Designing a nanobody against a nitrite reductase small subunit

The target is the assimilatory nitrite reductase [NAD(P)H] small subunit from Paenibacillaceae.

Target sequence: MLHPVAEQLVCFYEIGNIDDFPKKVGRVVCVEETEVALFRLDDDQFYAVANRNPHPRGGTLVDGIVSDLFLYDPLYDWKISLVDGTVQAPDRGQVEVYPVVVEGKTVKLGLPACDNFLS

Starting nanobody, numbered sequentially: QVQLVESGGGSVQAGGSLRLSCAASGNTSDIYIMGWFRQAPGKEREGVAALWKIGGATYYADSVKGRFTVSLDNAKNTVYLQMNSLKPEDTALYYCAAPDPSGYGINLSDGAYNYWGQGTQVTVSA

This is the structural model for those sequences.
């Protein structure tokens, strides 16, 4: 399923240095009132999802366990794709995913709706 | 397996333009991001631009913002890099690359990319 938010202007915000993010441990990043769970994997790839559990009972995602390209949520053991944010069968749900850029050692997070003038 | 082939490189004078192409073939259905990189003599390879195929988000290094544009032709499975207002500092071997597996969390670090073209030379004379 396409992610329609990514068809809008996406603005990138500096969120830190690559060394600030331990591998395989989720980190909470807050930018413009958006709370994101950021995961750095062993191959130095980053994946970013909204830090809001799609399960009806709620919760966060940052303390989940990552294996391959899937996040297993910390409360309900839902399996969530880090690639497209889909909750895997037999469960259902969607989590917003965001692009991440590493340039040199600087990590930047892409957020939609760039009304903040990108200064 | 994915194969990437760059073309369109050449020599131009400063202020000129070139359009690079990156044709992708093979099992491309799981590739969601394409990156452009360049390597000048004596320098490390650096990221230039990225395009997220779903949604069309793009990112550009500060050194090329406003001068370079990435675009995609889905029908030809080809990504383009339009380079305008070229400067001698843009002289480099240009590569396209794709991660495997990929997603929105892929970056301009060349360590995150698994498939690389052989590169196409761009030379900008003063």
């Amino acid at each position: 399923m396409l992610h329609p938010v990514a068809e809008q202007l996406v603005c990138f915000y500096e969120i830190g240095n690559i060394d600030d993010f331990p591998k395989k441990v989720g980190r909470v990043v807050c930018v413009e009132e958006t709370e994101v769970a950021l995961f750095r994997l062993d191959d130095d790839q980053f994946y970013a999802v909204a830090n809001r559990n799609p399960h009806p009972r709620g919760g966060t995602l940052v303390d989940g366990i990552v294996s391959d390209l899937f996040l297993y949520d910390p409360l309900y053991d839902w399996k969530i794709s880090l690639v497209d944010g889909t909750v895997q069968a037999p469960d259902r749900g969607q989590v917003e995913v965001y692009p991440v850029v590493v340039e040199g050692k600087t990590v930047k997070l892409g957020l939609p709706a760039c009304d903040n003038f990108l200064s | 397996q994915v194969q990437l082939v760059e073309s369109g490189g050449g020599s131009v004078q400063a202020g000129g333009s070139l359009r690079l192409s990156c044709a992708a073939s093979g099992n491309t259905s799981d590739i969601y991001i394409m990156g452009w990189f360049r390597q000048a003599p004596g320098k490390e390879r650096e990221g230039v631009a990225a395009l997220w195929k779903i949604g069309g988000a793009t990112y550009y290094a500060d050194s090329v913002k406003g001068r370079f544009t990435v675009s995609l032709d889905n029908a030809k499975n080809t990504v383009y890099l339009q380079m305008n207002s070229l400067k001698p500092e843009d002289t480099a071997l240009y590569y396209c690359a794709a991660p495997d597996p990929s997603g929105y969390g892929i970056n301009l670090s060349d360590g995150a990319y698994n498939y690389w073209g052989q590169g196409t030379q761009v030379t900008v004379s003063a």

All structures and binding effects described here are predicted by computation, not measured.

Problem: How does the starting nanobody respond to Y104N+I106Y in CDR3?

Solution: Computed binding goes up. Binder Y104 rests against target V97, whereas N104 only grazes that area. Binder Y106 forms backbone hydrogen bonds with target V100 and V102, which I106 lacks. The nanobody shifts, and its S102 gains a backbone hydrogen bond to target Y47. Pairing with the target strand may explain the gain, though neither change is isolated. This becomes the parent sequence.

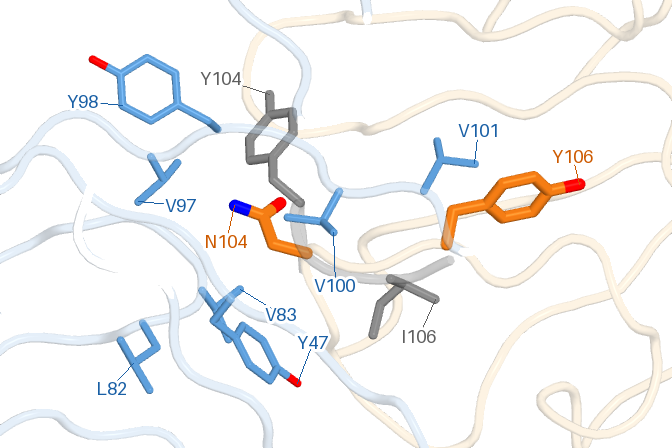
Y104N+I106Y near target Y47, V97 and V100, with old side chains gray, new ones orange and target residues blue. Throughout, dashed lines are the polar contacts of just the one model drawn; the discussion ignores those that don't recur across predictions.

Problem: What does W52F+N107M do to the parent sequence?

Solution: It brings a large predicted loss and is dropped. In the parent, binder W52 covers the hydrophobic target residues F12, P99 and V101, while binder N107 touches target V102. The candidate has no reliable pose, so contacts cannot show which change is responsible.

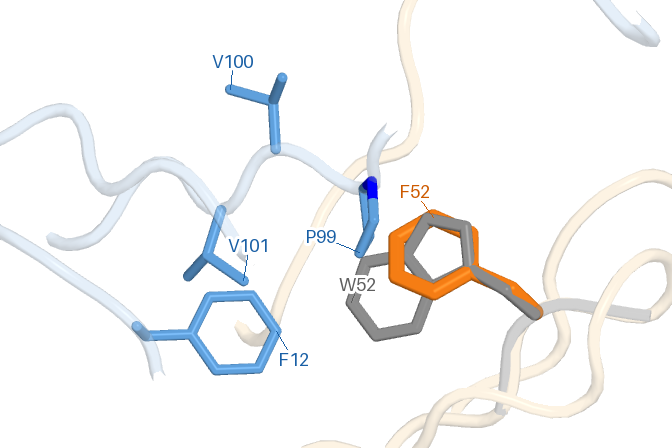
W52F overlaid on the parent pose, beside target F12, P99 and V101.

Problem: Where does G56H+A57N+S102F rank?

Solution: Far lower, so the parent stays. Before the changes, binder G56 skims target V5 and A6, A57 sits against target V10 and P99, and S102 bonds to target Y47. Enlarging these small residues may crowd the interface, but the candidate cannot be placed confidently enough to tell.

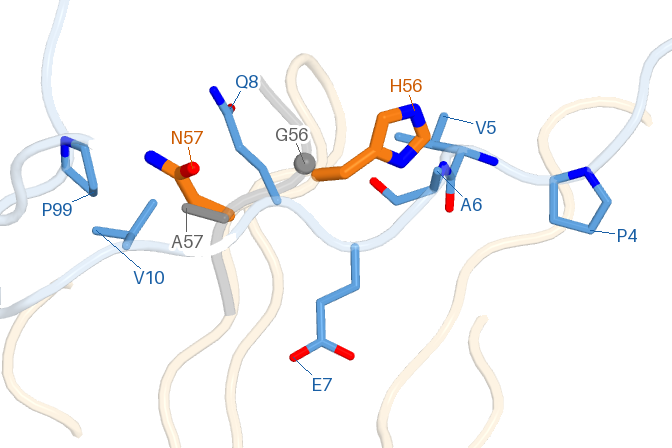
G56H+A57N overlaid on the parent pose, near target V5, A6, V10 and P99.

Problem: What follows from W52I+A57I+G103S+Y106F?

Solution: The modelled interaction gets much weaker, and nothing is kept. Binder position 52 loses the aromatic ring facing target F12, and position 57 gains a branched side chain near target V10. Phenylalanine could in principle preserve the backbone bonds of binder Y106, but an uncertain pose leaves the cause open.

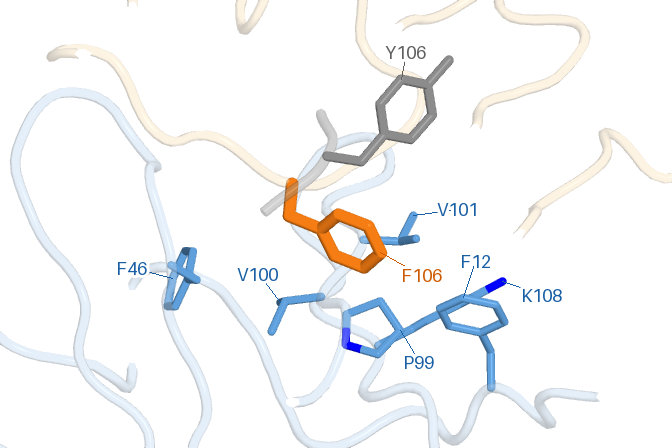
Y106F overlaid on the parent pose, near target F46, V100 and V101.

Problem: How does Y32R+Y59M+N104R+N107Q fare?

Solution: Computed binding goes down sharply, leaving the parent in place. Binder Y32 normally leans on target V83, while Y59 contacts target F12 and V101 and hydrogen-bonds to target E103 and K108. Methionine cannot reproduce those polar bonds. That may contribute, although there are four changes and no dependable pose.

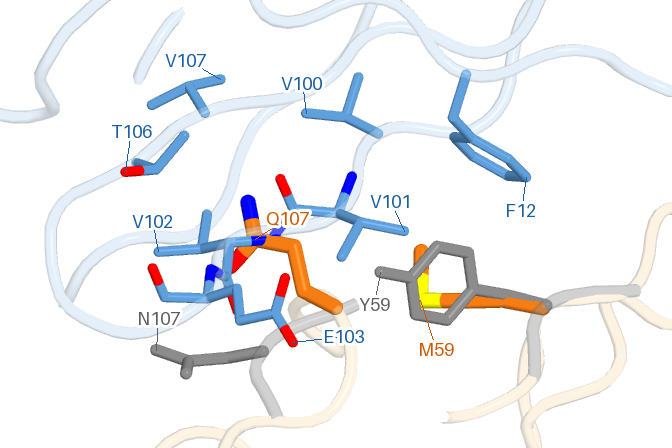
Y59M+N107Q overlaid on the parent pose, near target F12, V102 and E103.

Problem: What is the effect of S29D+G55Y+N104Y?

Solution: A predicted gain makes this the parent sequence. Binder G55 has no stable contact, but Y55 pairs its backbone with target Q8, lies against target Q8, V10 and P112, and hydrogen-bonds to target E96. The restored binder Y104 meets target Q45, and position 29 remains without a partner. As the nanobody moves, its I31 and M34 reach the target's N terminus, while some contacts with target Y47, D84 and P99 disappear. Y55, offering both a ring and a hydroxyl, is the likeliest contributor but is not tested alone.

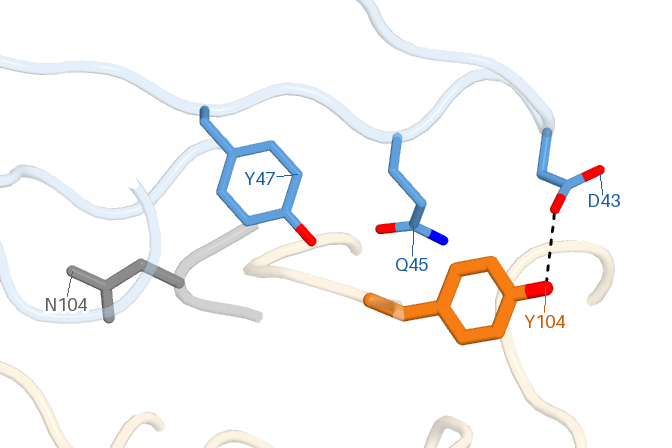
N104Y near target D43, Q45 and Y47, with the earlier binder overlaid on the new pose.

Problem: How does D29S+M34W+Y55G+G103L compare with this parent?

Solution: It ranks lower and is set aside. Binder G55 loses the tyrosine's contacts, W34 loses methionine's contact with target L2, and L103 only brushes target D43 and Q45. In the shifted pose, binder I54 reaches target D84, apparently too little to compensate.

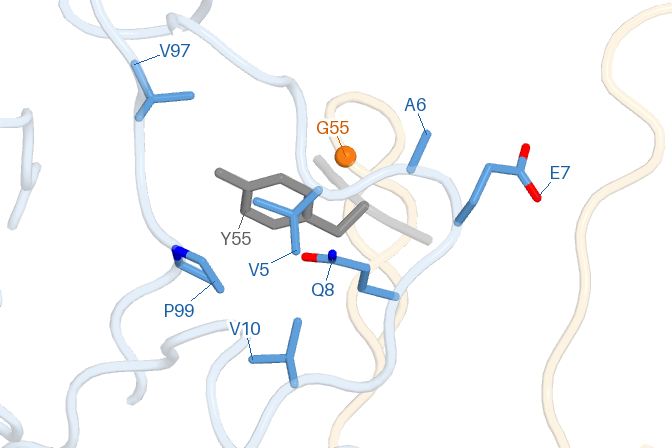
Y55G beside target Q8, V10 and P99.

Problem: What happens with G56S+L108I+S109I?

Solution: The modelled interaction gets weaker, so the parent is retained. Binder L108 rests on target V101, whereas none of the new residues holds a steady contact. The pose moves, and binder I31 and M34 release the target's N terminus. Isoleucine branches closer to the backbone than leucine and may fit position 108 less well.

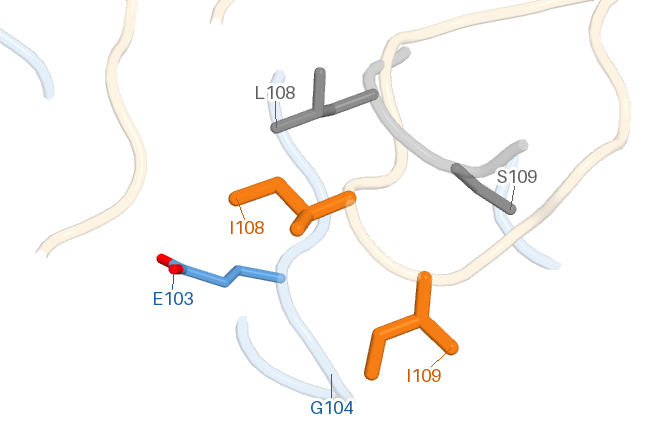
L108I+S109I near target E103 and G104, with the earlier binder overlaid on the new pose.

Problem: Where does Y55G+Y106R+S109F rank?

Solution: It ranks far lower and is discarded. Binder G55 keeps only a faint contact with target Q8. Binder Y106, which in this parent touches target V83 and bonds to its backbone, gives way to an arginine against target Q45, and F109 finds no stable partner. The nanobody shifts and loses contacts with target M1 and L2. Removing Y55 plausibly accounts for part of the loss.

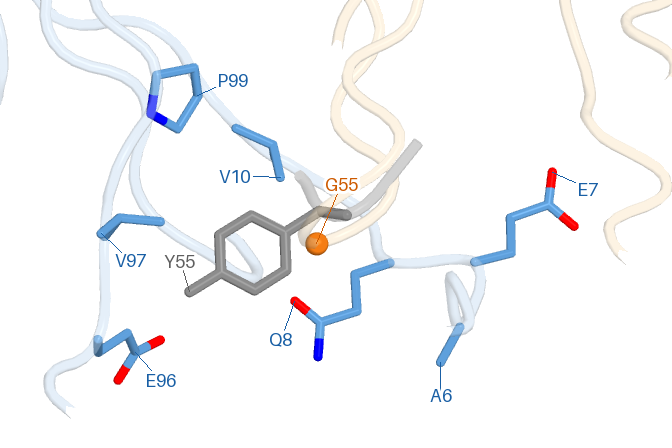
Y55G beside target Q8, V10 and E96.

Problem: What does W52F+P101L+A112R+Y113F do?

Solution: Computed binding goes up, and all four changes enter the parent sequence. Binder F52 keeps tryptophan's contacts with target F12, P99 and V101. Where binder A112 only grazes target Q45, R112 lies against target D43 and hydrogen-bonds to its backbone, perhaps helped by their opposite charges. Binder positions 101 and 113 have no steady contacts before or after, while binder K53 and Y55 gain backbone bonds to target V5. The earlier loss with W52F may therefore reflect N107M or the different parent.

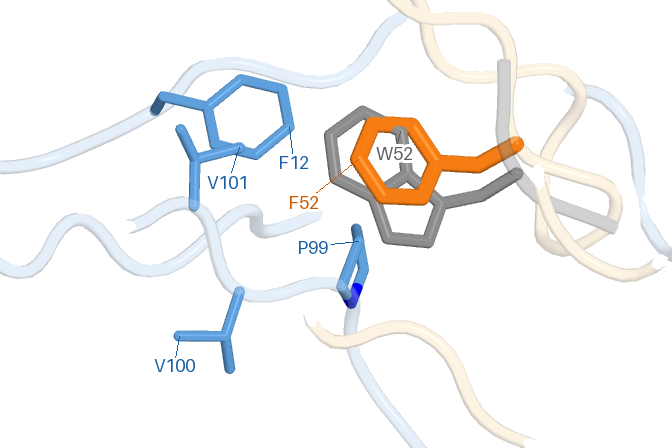
W52F beside target F12, P99 and V101.

Problem: How does Y32M+Y55W+T58M+Y59F fare?

Solution: The predicted loss is large, and the parent stands. The tyrosines at binder positions 55 and 59 combine packing with hydrogen bonds, the first to target E96 and the second to target E103 and K108. Both replacements stay aromatic but lack the hydroxyl, suggesting that a ring alone may not suffice. With no trustworthy pose, Y32M and T58M cannot be excluded as causes.

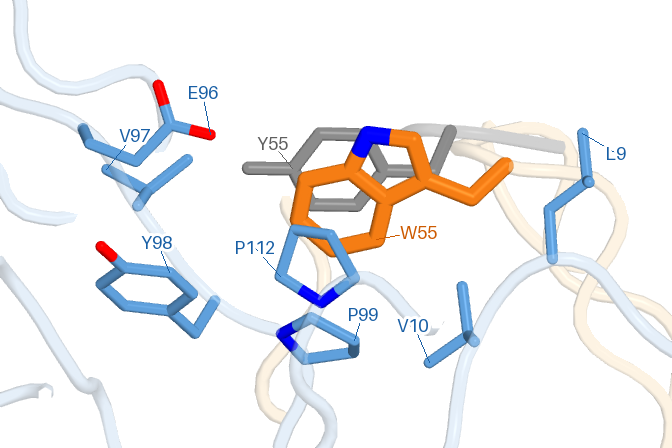
Y55W near target V10, E96, P99 and P112.

Problem: What results from F52W+G103L+S109F?

Solution: The modelled interaction gets far weaker, and the candidate is dropped. Its pose is unresolved. Earlier parents accommodate W52, so suspicion falls on the added bulk at binder G103, which skims target Y47 and V83, and at binder S109, which skims target V102. Both of those changes also appear in earlier losses, though never alone.

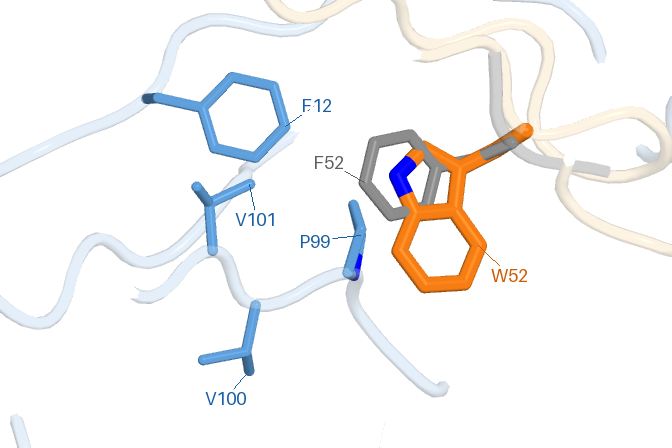
F52W overlaid on the parent pose, beside target F12, P99 and V101.

Problem: How does Y32L+Y55I+S102M compare?

Solution: Computed binding goes down steeply, so the parent remains. Binder L32 still touches target V83, but I55 retains only target P99 from the tyrosine's network. Binder M102 trades a backbone bond to target Y47 for contact with target V83, and the shifted nanobody loses contacts with target M1 and L2. Hydrophobic contact alone seems a poor substitute here.

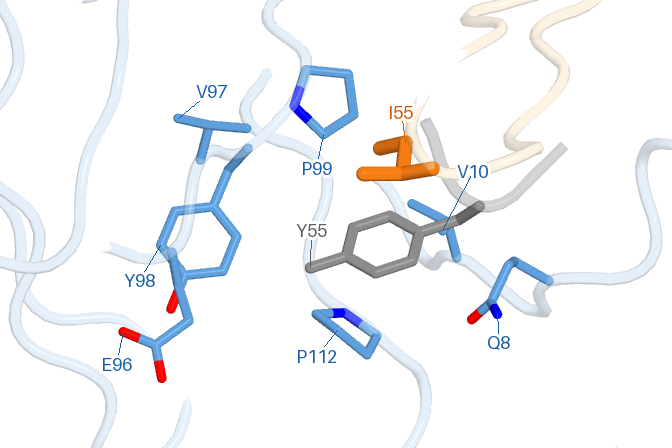
Y55I near target Q8, V10, E96 and P99.

Problem: What is the effect of Y55R+L108I+R112L?

Solution: A large predicted loss rules the candidate out. The changes strike three contact sites together: binder Y55 around target V10 and E96, binder L108 at target V101 and V102, and binder R112 at target D43. Arginine might complement target E96 but lacks tyrosine's ring. Without a reliable pose, the contributions cannot be separated.

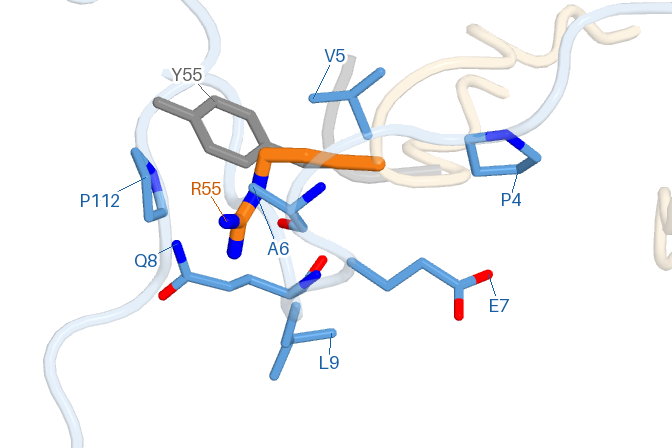
Y55R overlaid on the parent pose, near target V5, A6, Q8 and P112.

Problem: Where does T58I+S102H+Y106M+S109V rank?

Solution: About level with the parent sequence, which is kept. Binder H102 preserves the backbone bond to target Y47 and adds contact with target V83. Binder M106 keeps the backbone pairing with target V100 and extends it to V102, while binder positions 58 and 109 remain marginal. Main-chain bonds can survive a new side chain, which may explain this tolerance.

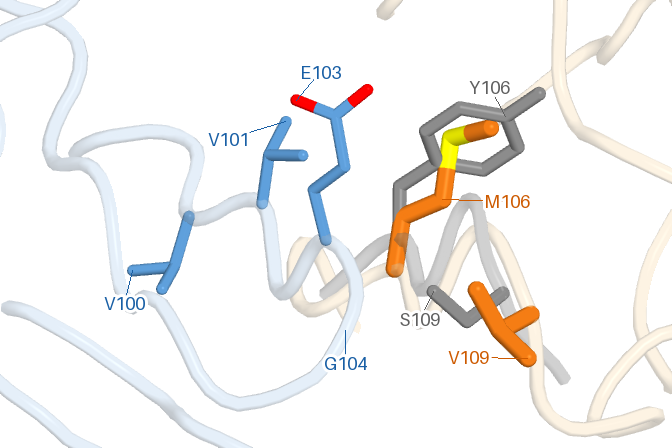
Y106M+S109V near target V100, V101 and G104.

The best design overall comes from the W52F+P101L+A112R+Y113F candidate. It carries S29D+W52F+G55Y+P101L+I106Y+A112R+Y113F relative to the start and ranks far higher, with a moderately confident predicted interface.

Final sequence: QVQLVESGGGSVQAGGSLRLSCAASGNTDDIYIMGWFRQAPGKEREGVAALFKIYGATYYADSVKGRFTVSLDNAKNTVYLQMNSLKPEDTALYYCAAPDLSGYGYNLSDGRFNYWGQGTQVTVSA

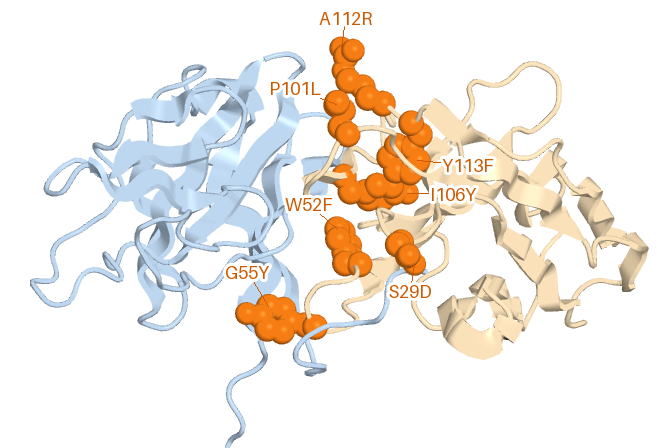
The final complex, with the target pale blue, the binder pale orange and side chains that differ from the start as orange spheres.

Since every candidate combines changes, the preferences at single positions are inferences. In the binder's CDR2, the predictions favor tyrosine at 55 for target Q8, V10 and E96, an aromatic residue at 52 for target F12, P99 and V101, and tyrosine at 59 for target E103 and K108. In CDR1, they favor Y32 against target V83 and hydrophobic I31 and M34 against target M1 and L2.

In CDR3, they favor backbone pairing with the target strand from V100 to V102, using tyrosine or methionine at binder position 106 and leucine at 108, along with arginine at 112 beside target D43. They disfavor combinations that replace binder Y55, Y59, N107 or L108, enlarge binder G56, A57 or G103, or put phenylalanine at 109.